Engineer: Which surface of the target does this antibody Fv cover?

The target, pilus assembly protein PilZ from Pseudomonadota: MTIENENTSTSAQPDKRSEHRTPMKCKLKVSHPSIGDQIVTTRDISDGGVFLLTENIPMPPVGTVVQGQVQGMGETAPVLKMKIVRMEPAGIGLKFIS

The starting Fv: VH: QVQLQESGPGLVKPSETLSLTCTVSGFSIRDHAWHWVRQAPGKGLEWLGVIDYGGSADYNTPFTSRLTISVDTSKNQFSLKLSSVTAADTAVYYCARLTYGGFDHWGQGTLVTVSS VL: EIVLTQSPDFQSVTPKEKVTITCRASQSVYSNLHWYQQKPDQSPKLLIKHASTLESGIPSRFSGSGSGTDFTLTINSLEAEDAATYYCQQSYALPLTFGQGTKLEIK

Structure prediction before any mutation:
Amino acid sequence: MTIENENTSTSAQPDKRSEHRTPMKCKLKVSHPSIGDQIVTTRDISDGGVFLLTENIPMPPVGTVVQGQVQGMGETAPVLKMKIVRMEPAGIGLKFIS
Amino acid sequence: QVQLQESGPGLVKPSETLSLTCTVSGFSIRDHAWHWVRQAPGKGLEWLGVIDYGGSADYNTPFTSRLTISVDTSKNQFSLKLSSVTAADTAVYYCARLTYGGFDHWGQGTLVTVSS
Amino acid sequence: EIVLTQSPDFQSVTPKEKVTITCRASQSVYSNLHWYQQKPDQSPKLLIKHASTLESGIPSRFSGSGSGTDFTLTINSLEAEDAATYYCQQSYALPLTFGQGTKLEIK
């Protein structure tokens, strides 16, 4: 059982600024031809983007579009397109691009 | 094995559109991020933009209103159009492949001169 | 935007001597910093990736070091063929940026 702060941001909240980051841990399947399917954990999320903890998983470089799909319960979650815009040792920063 | 080759007109008139194509051979365009970089005579390297194989592009800030990068995966090519050119756009234009370890492959470059 | 500042802009050096070129980033790029060599009328050539990893086929007299904001390219025992312009480049974040370049000449 993790003790990390897991916030469920409401999808109905308008006007969240993209610069505001909410700590959030959930599992996400990231897909791209160069890496196949990889399961990673989010660190934080904002209206415009997400940071993924990827540590030892090789990721494609900045400017690459990947697909992301929240993993978990029940129905298949929608597949999101995301662009890698930042790379750190712990992971990658992405922006949503519908 | 991987080769990138720029092609297009070497002379463009002011106010017209500069158009170049990069042909990729020895590798599928779907596997990497693809970039344009230019270098004015006697000057340094300037990053212009990137395109993903799915067609999503990002541009360096000064070029957002004039630059379009596109990709044709069936031809293994990506292209650049720069509108409303001036003499300041005279440069050698390179296409390049970015990998996790940097720009490991470059085209040989093509000089585009903007002149009346 | 991440500005990369190289030093010096220009250096005239004697063969066999050690050369150092620095690159300072305006914010941390971690180790996402690469070095290129460019000879006149040629495309840039990748020398060092990720601050310190030598690219395949590059002579071992080239080395790189640093992380965060301060990086160094070293040429141990300069050869005549090393006369070129050297660039650092960050791939930490878009937009990608290059240093302004360092031109090396042989005395």

Analyst: It covers several strands and their neighboring proline-rich loops. All structures and binding effects here are computed rather than measured. HC and LC mark the binder's heavy and light chains, and numbering is sequential along each chain.

Engineer: HC D31, in CDR-H1, only grazes target P33 and S34. Is the HC D31H mutant a predicted improvement or a regression?

Analyst: Neither; it performs on par, and the start remains the current lead. The histidine just brushes target H32 and P33, probably too lightly to matter.

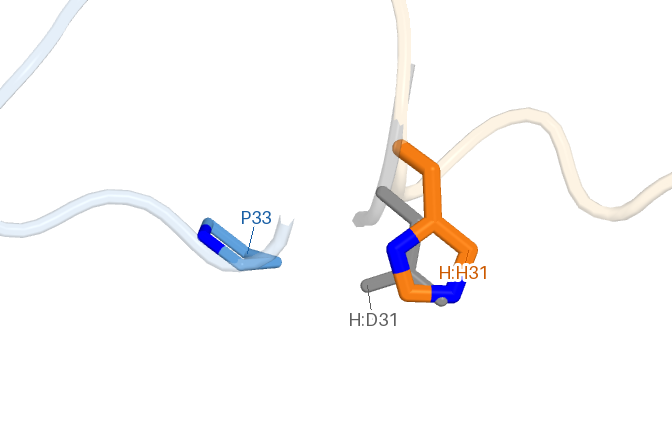
HC D31H beside target P33, with the old side chain gray, the new one orange and the target's residues blue. Dashes in these pictures mark polar contacts in a single prediction; the discussion ignores those that don't recur across predictions.

Engineer: HC T99 in CDR-H3 brushes target P61, and LC Y30 in CDR-L1 rests against target E88 and P89. Does HC T99A with LC Y30R reduce predicted affinity?

Analyst: Yes, sharply, so both are dropped. Neither new residue can be placed reliably, so contacts cannot explain the loss, and either swap could be responsible.

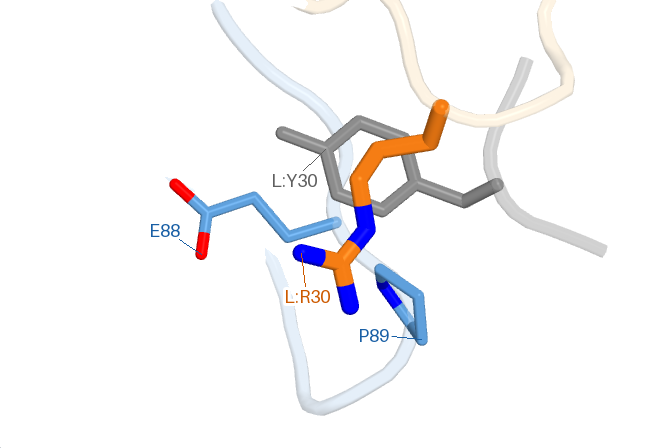
LC Y30R with target E88 and P89.

Engineer: HC A33, in CDR-H1, scarcely reaches target P61, V62 and T64. Would HC A33V strengthen the grip?

Analyst: Yes, predicted binding strengthens, and this becomes the current lead. Valine settles against target T64, although HC Y53 loses its contact with target P33. The two extra methyl groups plausibly fill space that alanine leaves empty.

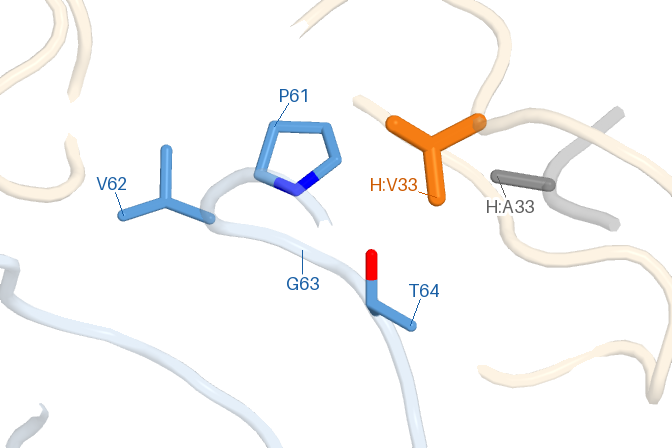
HC A33V with target P61, V62, G63 and T64.

Engineer: HC Y100, in CDR-H3, lies against target M87. Is HC Y100F a step up or down?

Analyst: Neither; modelled binding is level, and tyrosine stays. Phenylalanine keeps the contact with target M87, which suggests the hydroxyl adds little.

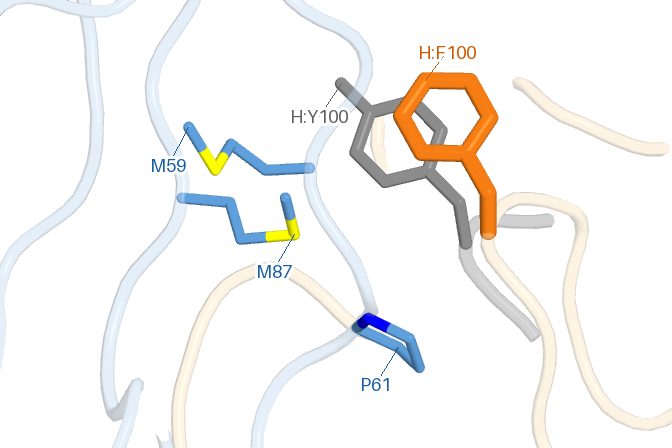
HC Y100F with target M59, P61 and M87.

Engineer: Does HC Y100R, replacing that same ring on target M87, lower affinity?

Analyst: No, it raises predicted affinity and becomes the current lead. Arginine lies against target P58 instead. Its long, flexible side chain may suit that loop better than either rigid ring does.

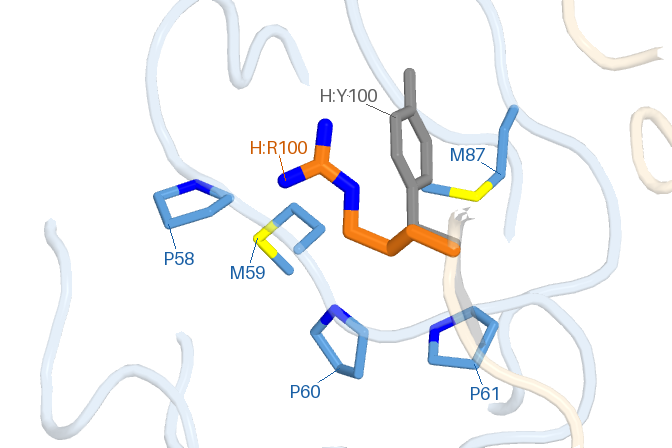
HC Y100R with target P58, M59, P60, P61 and M87.

Engineer: Would LC Y30F, changing the tyrosine on target E88 and P89, tighten the hold?

Analyst: No, computed binding stays roughly where it is, and the swap is set aside. Phenylalanine touches both residues too, so the ring seems to supply the contact.

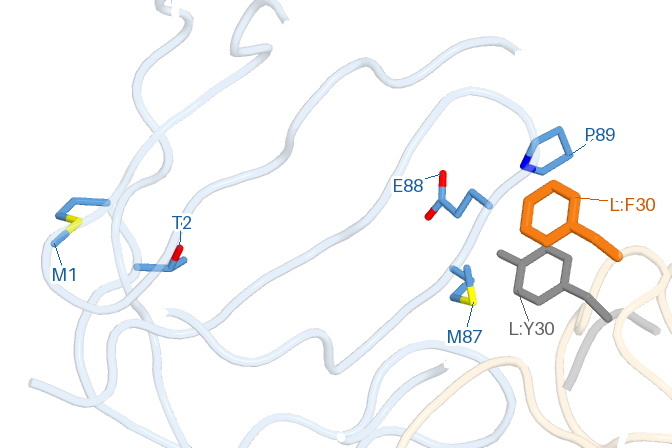
LC Y30F with target residues including M87, E88 and P89.

Engineer: HC D31 has no steady contact in the current lead. LC Y92, in CDR-L3, lies along target R86, M87 and E88, with a backbone-to-backbone hydrogen bond to M87. Is HC D31H plus LC Y92S an improvement or a regression?

Analyst: A predicted improvement, and both swaps are carried forward. The histidine rests on target P33. The serine gives up the ring's packing but keeps the backbone bond and adds another hydrogen bond to the target M87 backbone, which its short hydroxyl side chain seems well placed to reach. HC D31H alone is neutral in the starting design, hinting that serine matters, but the background differs, so the credit stays with the pair.

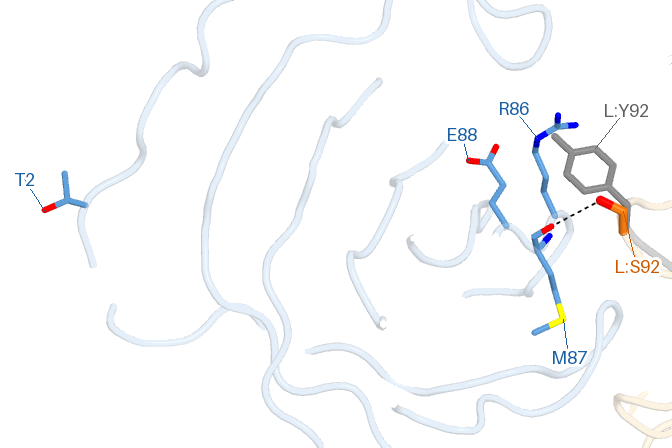
LC Y92S with target T2, R86, M87 and E88.

Engineer: LC Y30 still sits on target E88 and P89. Does LC Y30H reduce affinity?

Analyst: No, predicted affinity is about the same, and the current lead stands. Histidine keeps both contacts, so a smaller, more polar ring apparently serves too.

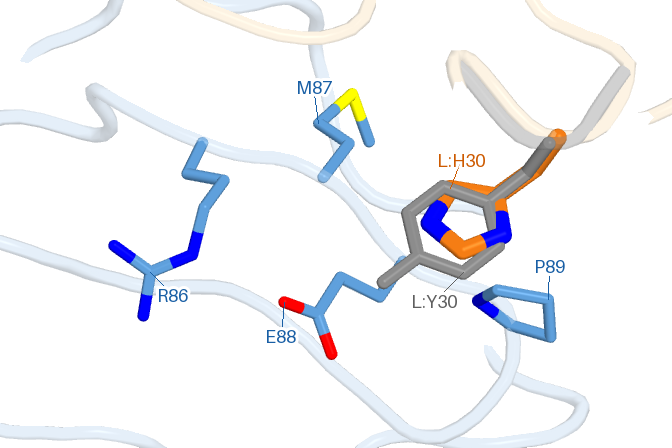
LC Y30H with target R86, M87, E88 and P89.

Engineer: HC D52, in CDR-H2, touches target V65 and hydrogen-bonds to its backbone. Would HC D52H strengthen the grip?

Analyst: No, the modelled grip weakens, so aspartate stays. Histidine presses against target T64 and V65 but lacks the hydrogen bond. A compact carboxylate is a good partner for a backbone amide, and the added packing probably cannot replace it.

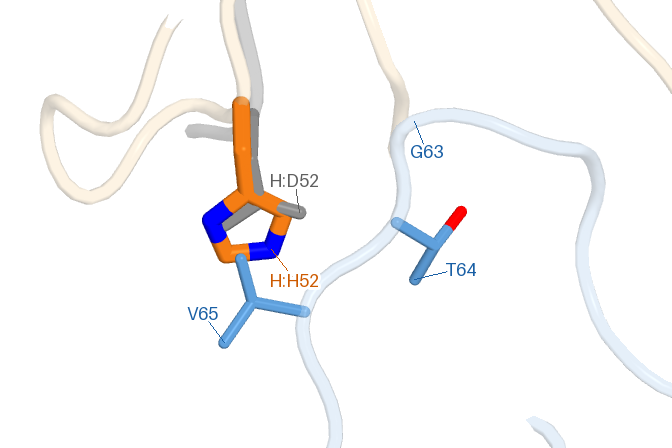
HC D52H with target G63, T64 and V65.

Engineer: HC S56, in CDR-H2, hydrogen-bonds to target K83, while LC Y30 covers target E88 and P89. Is HC S56L with LC Y30L a gain or a loss?

Analyst: A large predicted loss, and neither is kept. HC L56 trades the lysine bond for contact with target V65 and I97, while LC L30 still meets target E88 and P89. Two hydrogen bonds to the target backbone also vanish, from HC D52 to V65 and from LC N32 to M87. The lost polar bonds may explain the drop, but the swaps cannot be judged separately.

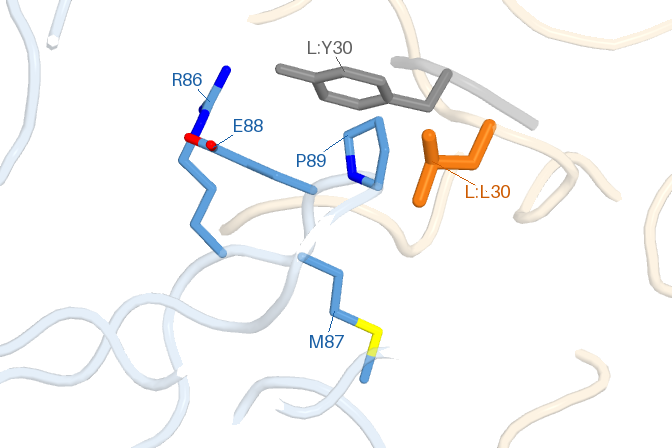
LC Y30L with target R86, M87, E88 and P89.

Engineer: LC A93, in CDR-L3, skims target V85 and R86. Does LC A93Q cost affinity?

Analyst: No, computed affinity holds about steady, and alanine is retained. Glutamine leans on target R86, but that added contact brings no evident benefit.

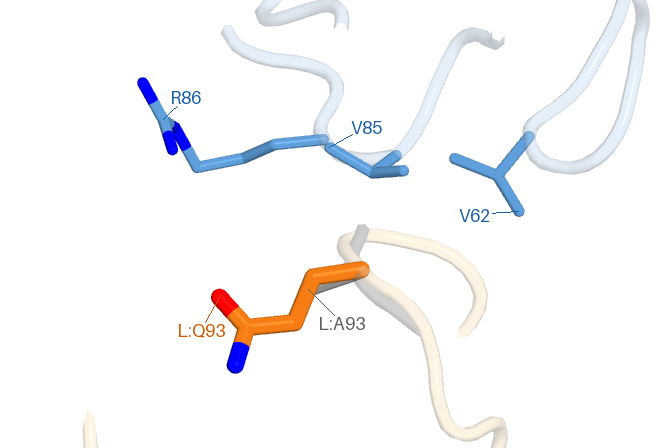
LC A93Q with target V62, V85 and R86.

Engineer: HC A57, in CDR-H2, hydrogen-bonds to target K83 through its own backbone. Would HC A57G strengthen binding?

Analyst: No, binding is expected to stay much the same, so the current lead is unchanged. Glycine makes the same bond, presumably because it needs no side chain.

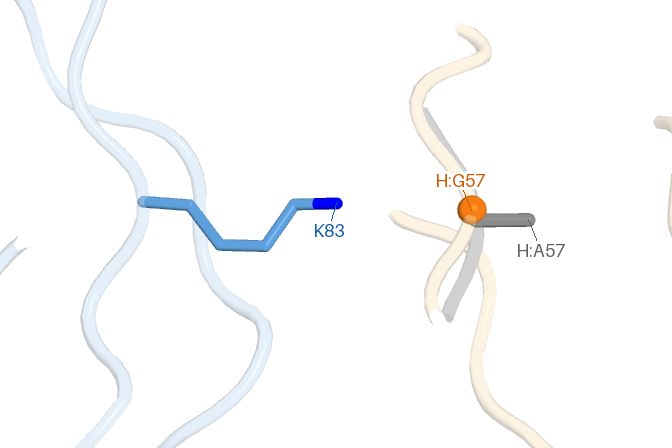
HC A57G with target K83.

Engineer: HC H31 rests on target P33, and HC S56 bonds to target K83. Is the mutant with HC H31S and HC S56G better or worse?

Analyst: Neither; it is predicted to be on par and is not adopted. HC S31 has no steady contact, HC G56 hardly reaches target K83, and HC V33 loses a contact with target G63. Meanwhile HC D52 gains contact with target T64, and the HC G54 backbone bonds to target K81. These gains may offset the losses.

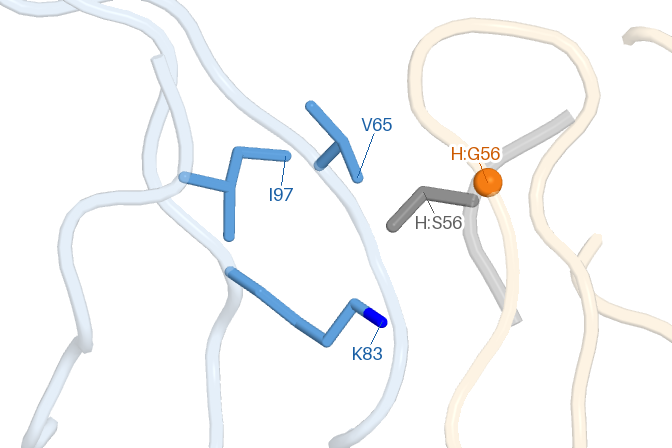
HC S56G with target V65, K83 and I97.

Engineer: Does LC Y30K, removing the ring from target E88 and P89, reduce affinity?

Analyst: Yes, predicted affinity falls, and tyrosine stays. Lysine touches only target P89, forming no salt bridge with E88 despite the opposite charge, and LC N32 loses its bond to the target M87 backbone. A flat ring may help hold this loop in position, which fits the tolerance for phenylalanine and histidine and is consistent with the arginine and leucine double mutants.

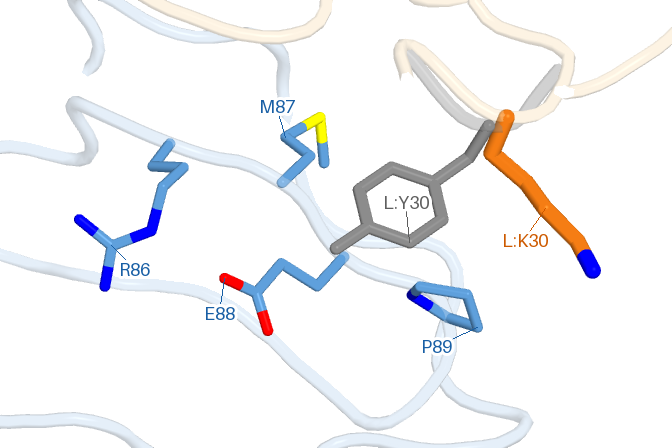
LC Y30K with target R86, M87, E88 and P89.

Engineer: LC Q27, in CDR-L1, makes no lasting contact with the target. Would LC Q27E improve the grip?

Analyst: No, modelled binding hardly moves, and the swap is left out. Glutamate finds no steady partner either, probably because the position lies outside the interface.

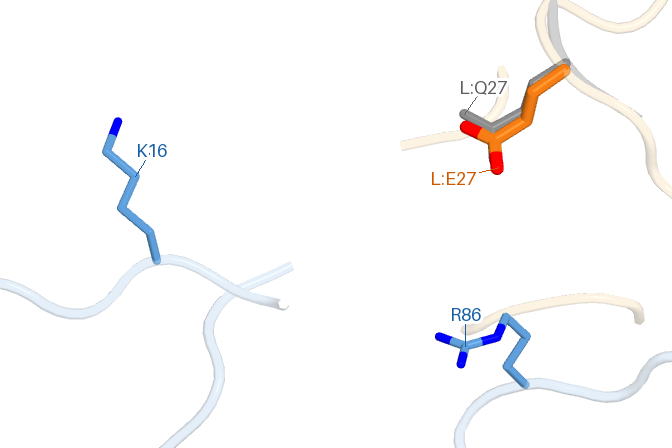
LC Q27E with target K16 and R86.

Engineer: Which mutant ranks best overall?

Analyst: The one carrying HC D31H, HC A33V, HC Y100R and LC Y92S. It is predicted to bind far better than the start, and its interface is modelled with confidence.

Its sequence: VH: QVQLQESGPGLVKPSETLSLTCTVSGFSIRHHVWHWVRQAPGKGLEWLGVIDYGGSADYNTPFTSRLTISVDTSKNQFSLKLSSVTAADTAVYYCARLTRGGFDHWGQGTLVTVSS VL: EIVLTQSPDFQSVTPKEKVTITCRASQSVYSNLHWYQQKPDQSPKLLIKHASTLESGIPSRFSGSGSGTDFTLTINSLEAEDAATYYCQQSSALPLTFGQGTKLEIK

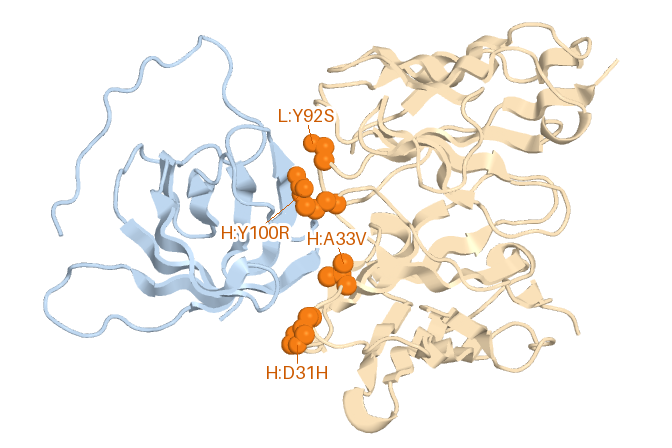
The whole final complex, with the target pale blue, the binder pale orange and the side chains that differ from the start as orange spheres.

Engineer: So what does this target want from a binder?

Analyst: The predictions favor hydrogen bonds to its exposed backbone. Short polar side chains supply several: HC D52 to target V65, and LC N32 and LC S92 to target M87. LC L94 pairs backbone to backbone with target V85, and in the final design the long HC R100 lies along target P58 and M59 and bonds to the M59 backbone. The acidic HC D58 adds salt bridges to target K83 and K95.

Around those bonds, they favor snug aliphatic packing: HC V33 on target G63 and T64, HC V50 on target G63, HC L98 on target P61, and LC L94 on target V62 and V85. LC position 30 does best with a ring against target E88 and P89, while HC 31, HC 57, LC 27 and LC 93 tolerate the swaps tried.

They argue against histidine at HC 52, lysine at LC 30, and the pairs HC T99A with LC Y30R and HC S56L with LC Y30L. Wherever a hydrogen bond to the target backbone is lost in these mutants, predicted binding falls, even when new packing appears.